Biochemist: A tryptophan sits beside a tyrosine in a loop of our target, a peptidase C39-like domain-containing protein from Shewanella.

The target sequence is: MRIVNVLPQLQLSEEGVFVGNENNLISLRQGDVDGACGPYSLLMALITQNVLSREEVTDLSEQDGRTRLGKFWNNLYAFDTMVRDGTFDHDLSWLSETFKNHPNGKVFAKDLESSNTRGKVTEIAEAIDNGDPVIVGLDWQGGGAHWAVAVGYEAFDEQVTKIMLLDPGFSAPNISYWNAVLSVAKDDGELQEAGRLSCLHWAQGRSASTKCKLSECLQITVN

The starting minibinder is: SSDEEKEAAKKLDDLKYVLHEEVVFLWNNEEKVRNLLKVFKGMAEELEERFGVDAEKIVKIVDQLLEMDLEGNKEKAEEALEEIRNS

In silico complex, binder last:
Amino acid sequence: MRIVNVLPQLQLSEEGVFVGNENNLISLRQGDVDGACGPYSLLMALITQNVLSREEVTDLSEQDGRTRLGKFWNNLYAFDTMVRDGTFDHDLSWLSETFKNHPNGKVFAKDLESSNTRGKVTEIAEAIDNGDPVIVGLDWQGGGAHWAVAVGYEAFDEQVTKIMLLDPGFSAPNISYWNAVLSVAKDDGELQEAGRLSCLHWAQGRSASTKCKLSECLQITVN
Amino acid sequence: SSDEEKEAAKKLDDLKYVLHEEVVFLWNNEEKVRNLLKVFKGMAEELEERFGVDAEKIVKIVDQLLEMDLEGNKEKAEEALEEIRNS
């Protein structure tokens, strides 16, 4: 039996996917700085969990080093190499500590337990069923890394075949809850795990997928 | 205004196709399907109001889908979605 689940808090308007107030759009675009996909994915996950609003994230004119968001941006700036060379999972966990005692909810960033793709996608599906976005690391086959936010999944007979993403490297979705798809099994529900774990990343509006490997994953829980 | 109406009609045609793809994809999630249908209806009504594109039939079909038990009437709902796409 085929199912598709999406984070229950996601809503759609003519302007895009949002949480709570329809002004609170989740999708952020990282601009031309490729190394920023990690920090932007964390901010999108925090908007998804209603810890931050889109307005406060995008209002650079009111950055204050004493606020949690001001400290977040100051820390990101101080670690310029994270932006240029890409963000590692320990960097994202460290940045998330800025928000662990936020008034809107205690933020907890948890590495997934499994070390293989099958286990990771199962944990991602479980996190989504619990209302938690998962920041996912993608290692491109040709080299380089990327980060995006898992917000949904497709499964056949409880076997996950696709992960739906809000990807900061691409435009906001057009009348959809996601703008990219990570294929982790064949379309008929058979796993692609023929000795090497391969995923296909397909962004909305692109005609071809990019082969990648699922790497570090951080579940963003708010208590 | 004729160029604006043609652009709006093209946008509506694109939306009809995207709606069909997204609804079929999300079928088991009735809450999300209903959210998509409401958004599509609003966009179609806006195109009609602002640019004169004829969306009356499409909006009527969407209203029928919104009143339907979608899981219990899957074939009828798929026929309605095809009628939207082909209109």

How do they meet?

Structural biologist: The binder's first helix lies against that loop, at Ile175, Ser176, Tyr177 and Trp178, and reaches the target's N-terminal strand. Its second helix runs past target residues Val6 to Glu14. All these structures are computed, so every effect on binding is a prediction rather than a measurement.

Biochemist: Can the Val18Gln/Glu22Gln variant out-bind the starting design?

Structural biologist: Yes, it is predicted to, and it becomes the current lead. Both mutations are in the first helix. Where Val18 only rests against the target's Ile175, Gln18 hydrogen-bonds to its backbone. Gln22 keeps the glutamate's hydrogen bond to target Ser176, adds one to the backbone of Tyr177 and packs against Trp178. An amide can donate hydrogen bonds as well as accept them, which probably suits this loop's exposed backbone.

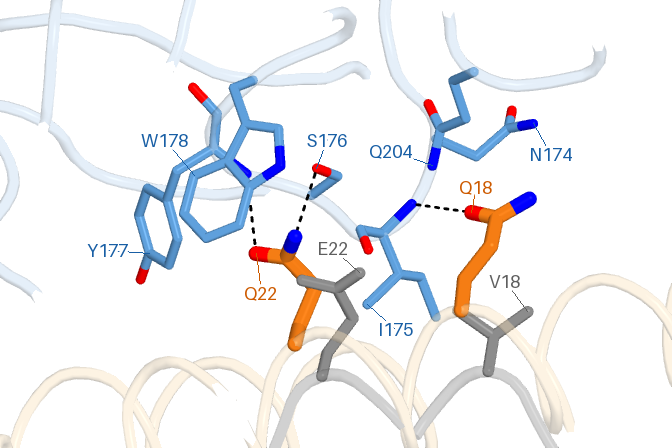
Val18Gln/Glu22Gln beside target residues Asn174 to Trp178, with old side chains in gray, new ones in orange and the target's in blue. Only one of the repeated predictions is pictured each time, with dashes for its possible hydrogen bonds; the text follows the consensus of the predictions, so the two can differ.

Biochemist: Would Glu21Thr/Gly42Tyr bind more weakly than the current lead, or more strongly?

Structural biologist: Probably neither; the predictions are roughly equal, so the lead stays. Position 21 in the first helix has no lasting target contact either way. In the second helix, Tyr42 leans on the target's Glu14, which glycine only grazes, and binder Glu46 is no longer near that like charge. These changes at the rim seem to count for little.

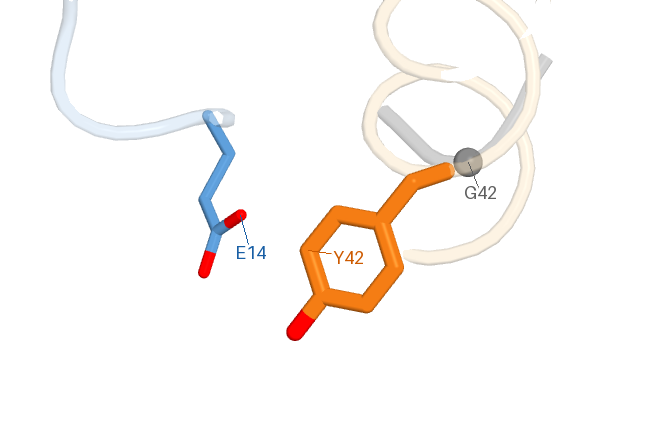
Gly42Tyr beside the target's Glu14.

Biochemist: What's the effect of Lys32Leu/Phe40Tyr on binding?

Structural biologist: Negative, by prediction. In the second helix, Lys32 lies against target Val6 and Tyr177 while hydrogen-bonding to the backbone of Pro8 and Leu10. Leucine keeps the packing but has no amine for those bonds. Tyr40 gives up the phenylalanine's contact with target Ile175, and the binder's Gln18 and Gln22 lose their backbone bonds. New contacts near the target's N-terminus apparently don't compensate, and either mutation could be responsible.

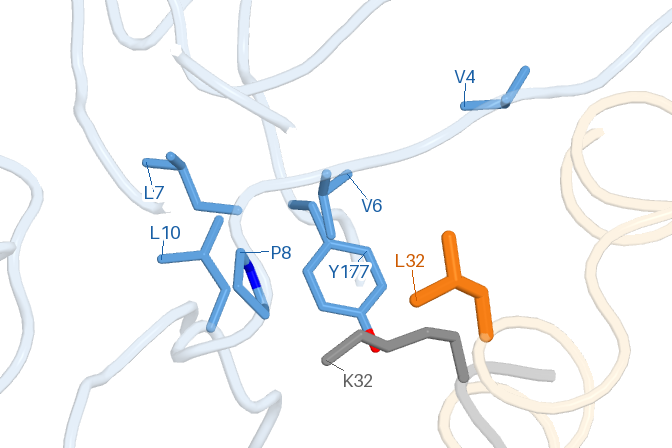
Lys32Leu among target residues Val6, Pro8, Leu10 and Tyr177.

Biochemist: Can Lys11Arg/Leu15Gln out-bind the current lead?

Structural biologist: No, it falls short in the predictions. In the first helix, Arg11 trades the lysine's hydrogen bond to target Asn174 for one to the Glu14 backbone. Gln15 touches target Ile175, as leucine does, but also reaches Asn174 and bonds to the Ile175 backbone. Binder Gln18 loses its own bond there, so the glutamines may compete. The binder's Leu36 and Phe40 also come away from Tyr177 and Ile175, respectively.

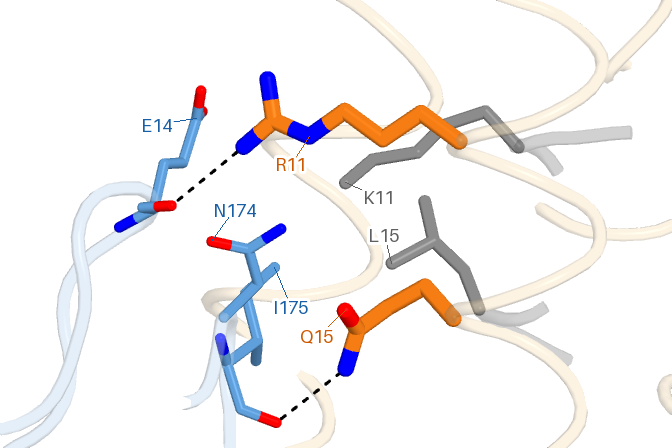
Lys11Arg/Leu15Gln near the target's Glu14, Asn174 and Ile175.

Biochemist: Would Leu15Thr/Lys32Met be weaker or stronger?

Structural biologist: Weaker, the models suggest. Thr15 still touches target Ile175, and Met32 still lies against Val6 and Tyr177. But the lysine's bonds to the target backbone vanish, as does a backbone hydrogen bond from binder Val24 to target Arg2. Methionine and leucine share the same deficit, which suggests the amine matters, though neither is tested alone.

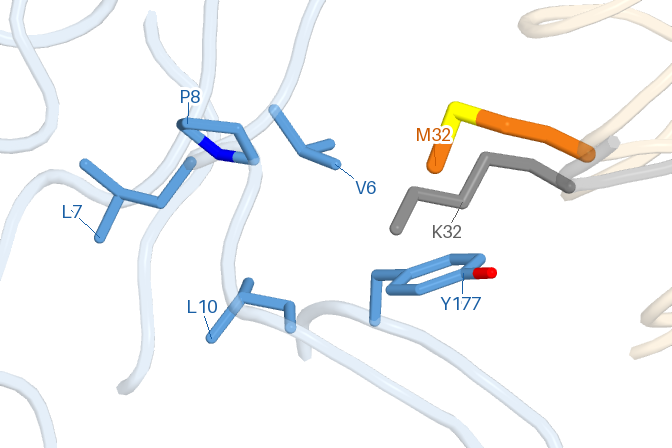
Lys32Met with target residues Val6, Pro8, Leu10 and Tyr177.

Biochemist: What does Val39Ala/Glu46Leu do to binding?

Structural biologist: Negative is the prediction. In the second helix, Val39 covers target Leu12, Ser13 and Glu14; alanine loses Glu14 and touches Ile175 instead. Leu46 removes a negative charge near Glu14 but finds no steady contact. Binder Gln18 and Gln22 lose their backbone bonds, and Phe25 leaves target Met164. Perhaps the smaller side chain lets the binder settle differently, outweighing any relief from repulsion.

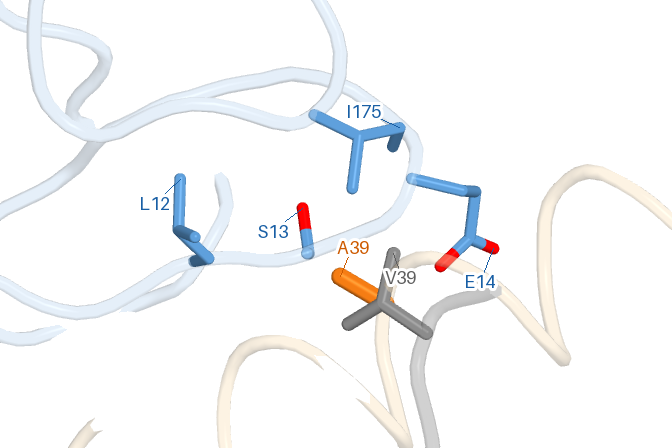
Val39Ala facing the target's Leu12, Ser13, Glu14 and Ile175.

Biochemist: Can Val24Leu/Val39Arg beat the current lead?

Structural biologist: No, it is predicted to fall far short. In the lead, Val24 bonds to target Arg2 through its backbone, and Val39 sits against the target's Leu12 to Glu14. The variant cannot be placed reliably on the target, so there are no new contacts to interpret. Arginine may be too bulky there despite the nearby acid, but that is conjecture.

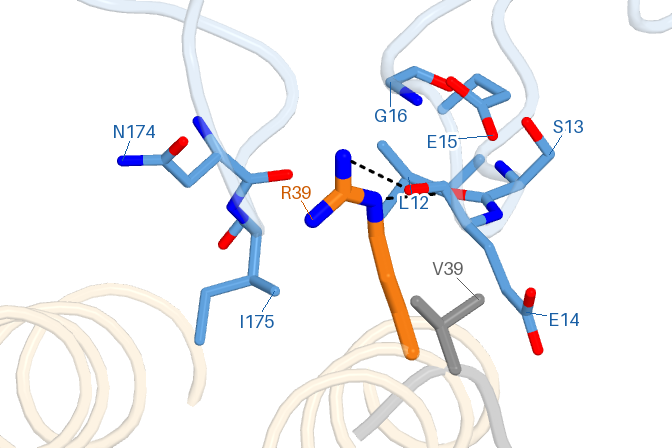
Val39Arg with target residues Leu12 to Gly16, Asn174 and Ile175.

Biochemist: Would Gln18Thr/Asn28Glu weaken binding or strengthen it?

Structural biologist: Probably neither; it is modelled as about equal, and the lead is unchanged. Thr18 packs against target Ile175 instead of bonding to its backbone. In the binder's connecting loop, Glu28 gives up the asparagine's contact with target Ile3 and its bond to the Val4 backbone. The bond from binder Val24 to Arg2 goes too. The contacts don't explain why these losses cost so little.

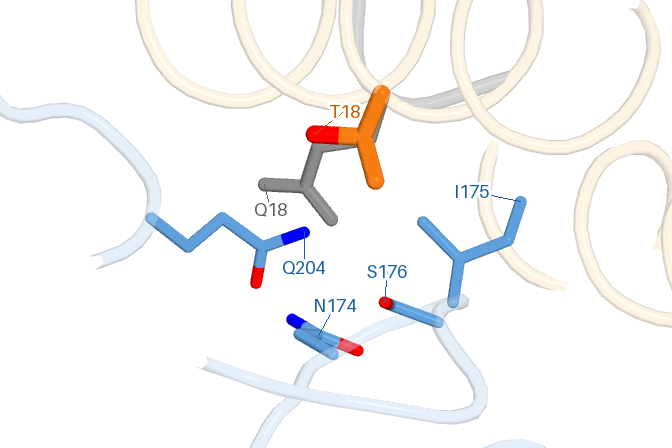
Gln18Thr beside the target's Asn174, Ile175, Ser176 and Gln204.

Biochemist: What's the effect of Asn35Glu alone?

Structural biologist: Positive, by prediction, and it joins Gln18 and Gln22 in the current lead. In the previous lead, Asn35 on the second helix only brushes target Tyr177. Glutamate hydrogen-bonds to that tyrosine and to the Leu12 backbone, while packing against Gln11 and Leu12. Its extra reach probably brings a good acceptor up to those donors, outweighing the loss of binder Lys32's bond to Pro8.

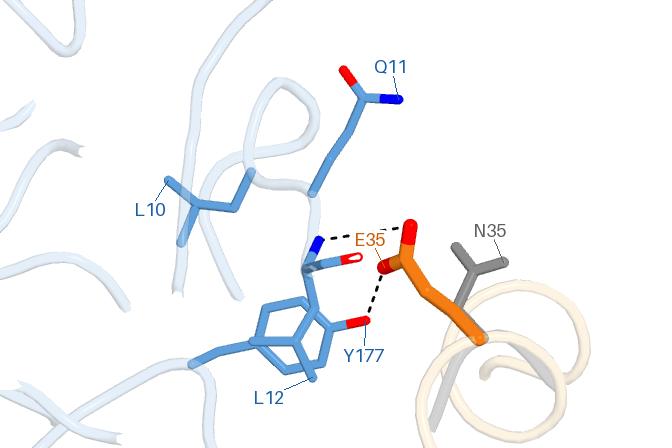
Asn35Glu among target residues Leu10, Gln11, Leu12 and Tyr177.

Biochemist: Can Lys32Phe/Glu35Asn out-bind this lead?

Structural biologist: No, its predicted binding is far weaker, with no trustworthy bound arrangement. It removes the amine that bonds to the target's Leu10 backbone and the carboxylate that engages Leu12 and Tyr177. Since earlier leads manage with Asn35, I suspect the rigid phenyl ring at 32 adds damage beyond that reversal.

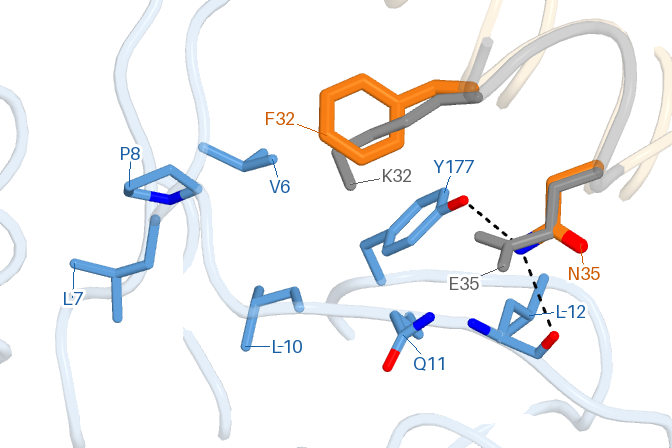
Lys32Phe/Glu35Asn with the target's Val6, Pro8, Leu10, Leu12 and Tyr177.

Biochemist: Would Gln18Ile be weaker than the current lead, or stronger?

Structural biologist: Weaker, most likely, going by the models. Isoleucine keeps the packing against target Ile175 but cannot hydrogen-bond to its backbone. That loss may be the cost, although the Thr18 variant lacks the bond too and ties, in a different background. A polar side chain may suit this spot even without that particular bond.

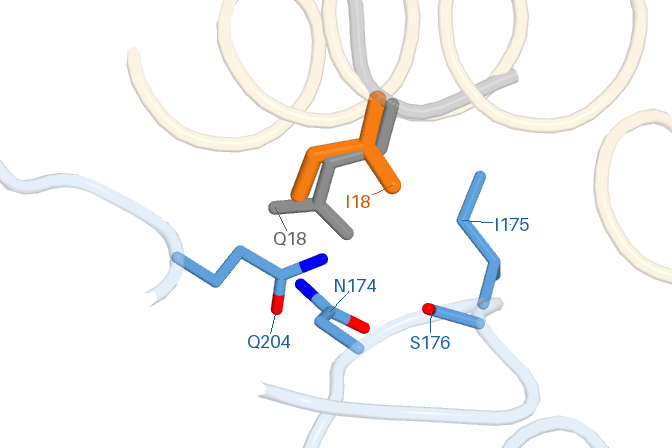
Gln18Ile near target residues Asn174, Ile175, Ser176 and Gln204.

Biochemist: And the effect of Gln22Glu?

Structural biologist: Negative, and the predicted loss is large. Glutamate still bonds to target Ser176 but loses the Tyr177 backbone bond and the contact with Trp178. Binder Gln18 also loses its bond to Ile175, while Phe25 and Asn28 gain some contacts. Glutamine and glutamate are nearly the same shape, so the likely cause is replacing a neutral donor with a charged acceptor beside a backbone carbonyl.

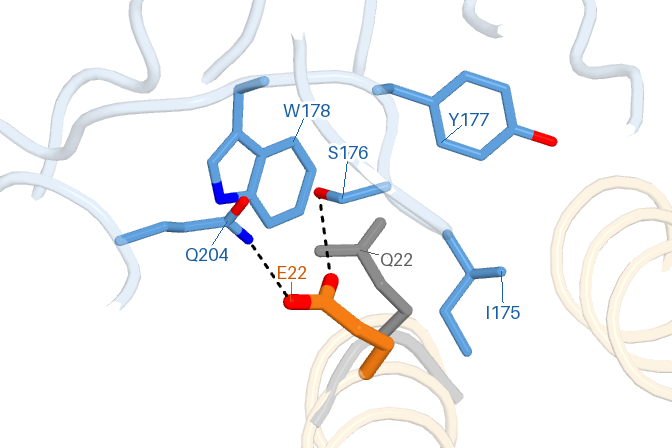
Gln22Glu against the target's Ile175, Ser176, Tyr177 and Trp178.

Biochemist: Can Phe25Arg/Val39Lys out-bind the current lead?

Structural biologist: No, it is expected to fall far short. In the first helix, Phe25 nestles among target Arg2, Val4, Met164 and Trp178. Arginine keeps only Val4 and Trp178, and its charge may be unwelcome near Arg2. Lys39 retains the valine's contacts and adds a bond to the target's Ser13 backbone, yet binder Gln22 loses its bond to Tyr177. Losing the ring is a plausible cause, but the lysine could share the blame.

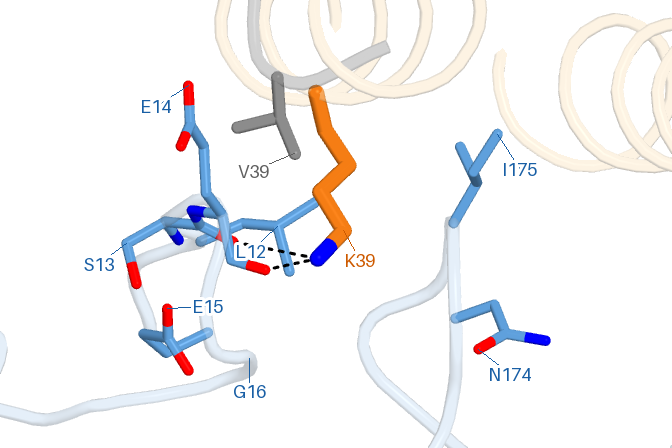
Val39Lys beside target residues Leu12, Ser13, Glu14 and Ile175.

Biochemist: Would Leu15Tyr/Phe25Tyr bind more weakly or more strongly?

Structural biologist: More strongly, according to the prediction, so both tyrosines enter the current lead. Tyr15 keeps the leucine's contact with target Ile175 and extends to Asn174. Tyr25 meets the same target residues as phenylalanine: Arg2, Val4, Met164 and Trp178. Broader packing at 15 may help, as may a hydroxyl near the polar rim at 25, but their contributions can't be separated.

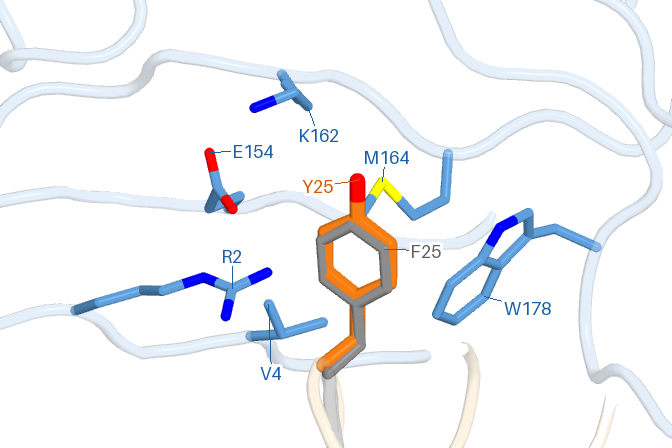
Phe25Tyr among the target's Arg2, Val4, Glu154, Lys162, Met164 and Trp178.

Biochemist: What's the effect of Tyr25Phe/Leu26Lys?

Structural biologist: Strongly negative, as computed. In the first helix, Leu26 fits against target Val4, Tyr177 and Trp178, whereas lysine merely skims Val4. Phe25 has no stable contact, and binder Tyr15 leaves Asn174. Because phenylalanine packs well in earlier leads, the likelier culprit is a charge placed in that hydrophobic patch.

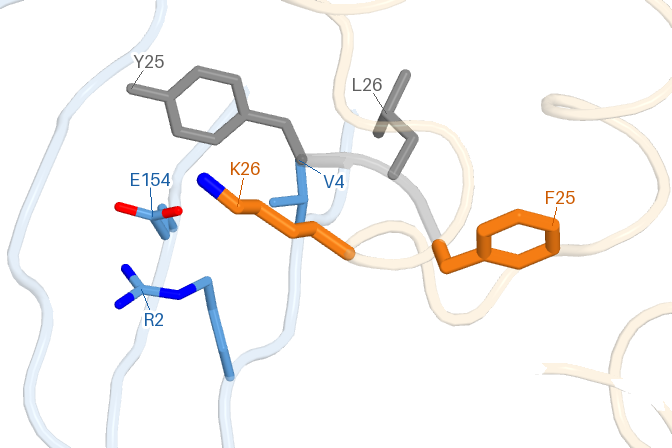
Tyr25Phe/Leu26Lys near target Arg2, Val4 and Glu154, with the old binder laid onto the new pose.

Biochemist: Which design is best overall?

Structural biologist: The one carrying Leu15Tyr/Val18Gln/Glu22Gln/Phe25Tyr/Asn35Glu. It is predicted to bind far better than the start, with a confidently modelled interface.

Its sequence is: SSDEEKEAAKKLDDYKYQLHEQVVYLWNNEEKVRELLKVFKGMAEELEERFGVDAEKIVKIVDQLLEMDLEGNKEKAEEALEEIRNS

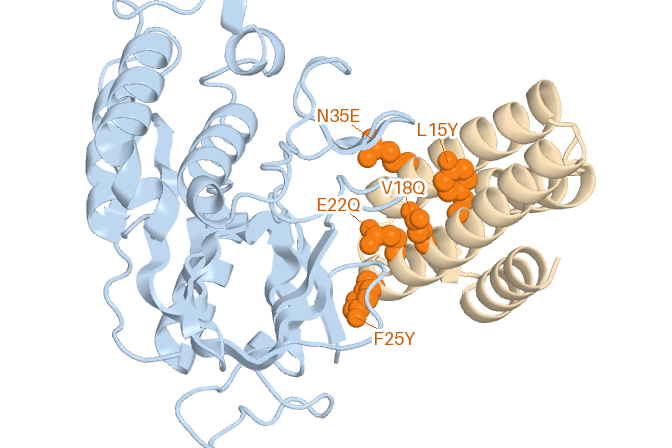
The whole final complex, with the target pale blue, the binder pale orange and side chains that differ from the start as orange spheres.

Biochemist: So what does this target want from a binder?

Structural biologist: The predictions favor hydrogen bonds to exposed target backbone, arranged around a hydrophobic center. Single mutations give the clearest evidence: glutamine at binder position 22 for the target's Ser176 to Trp178, glutamate at 35 for Leu12 and Tyr177, and glutamine over isoleucine at 18. Paired mutations suggest lysine at 32 for the Leu10 backbone, an aromatic ring at 25 and leucine at 26 over Val4 and Trp178, tyrosine at 15 against Asn174 and Ile175, and valine at 39. The binder's Leu36, Phe40 and Met43 complete the packing around Ile175.

Most clearly, the predictions disfavor glutamate at 22. With less certainty about individual blame, they also argue against positive charges at 25, 26 or 39, alanine at 39, glutamine or threonine at 15, and hydrophobic replacements for Lys32.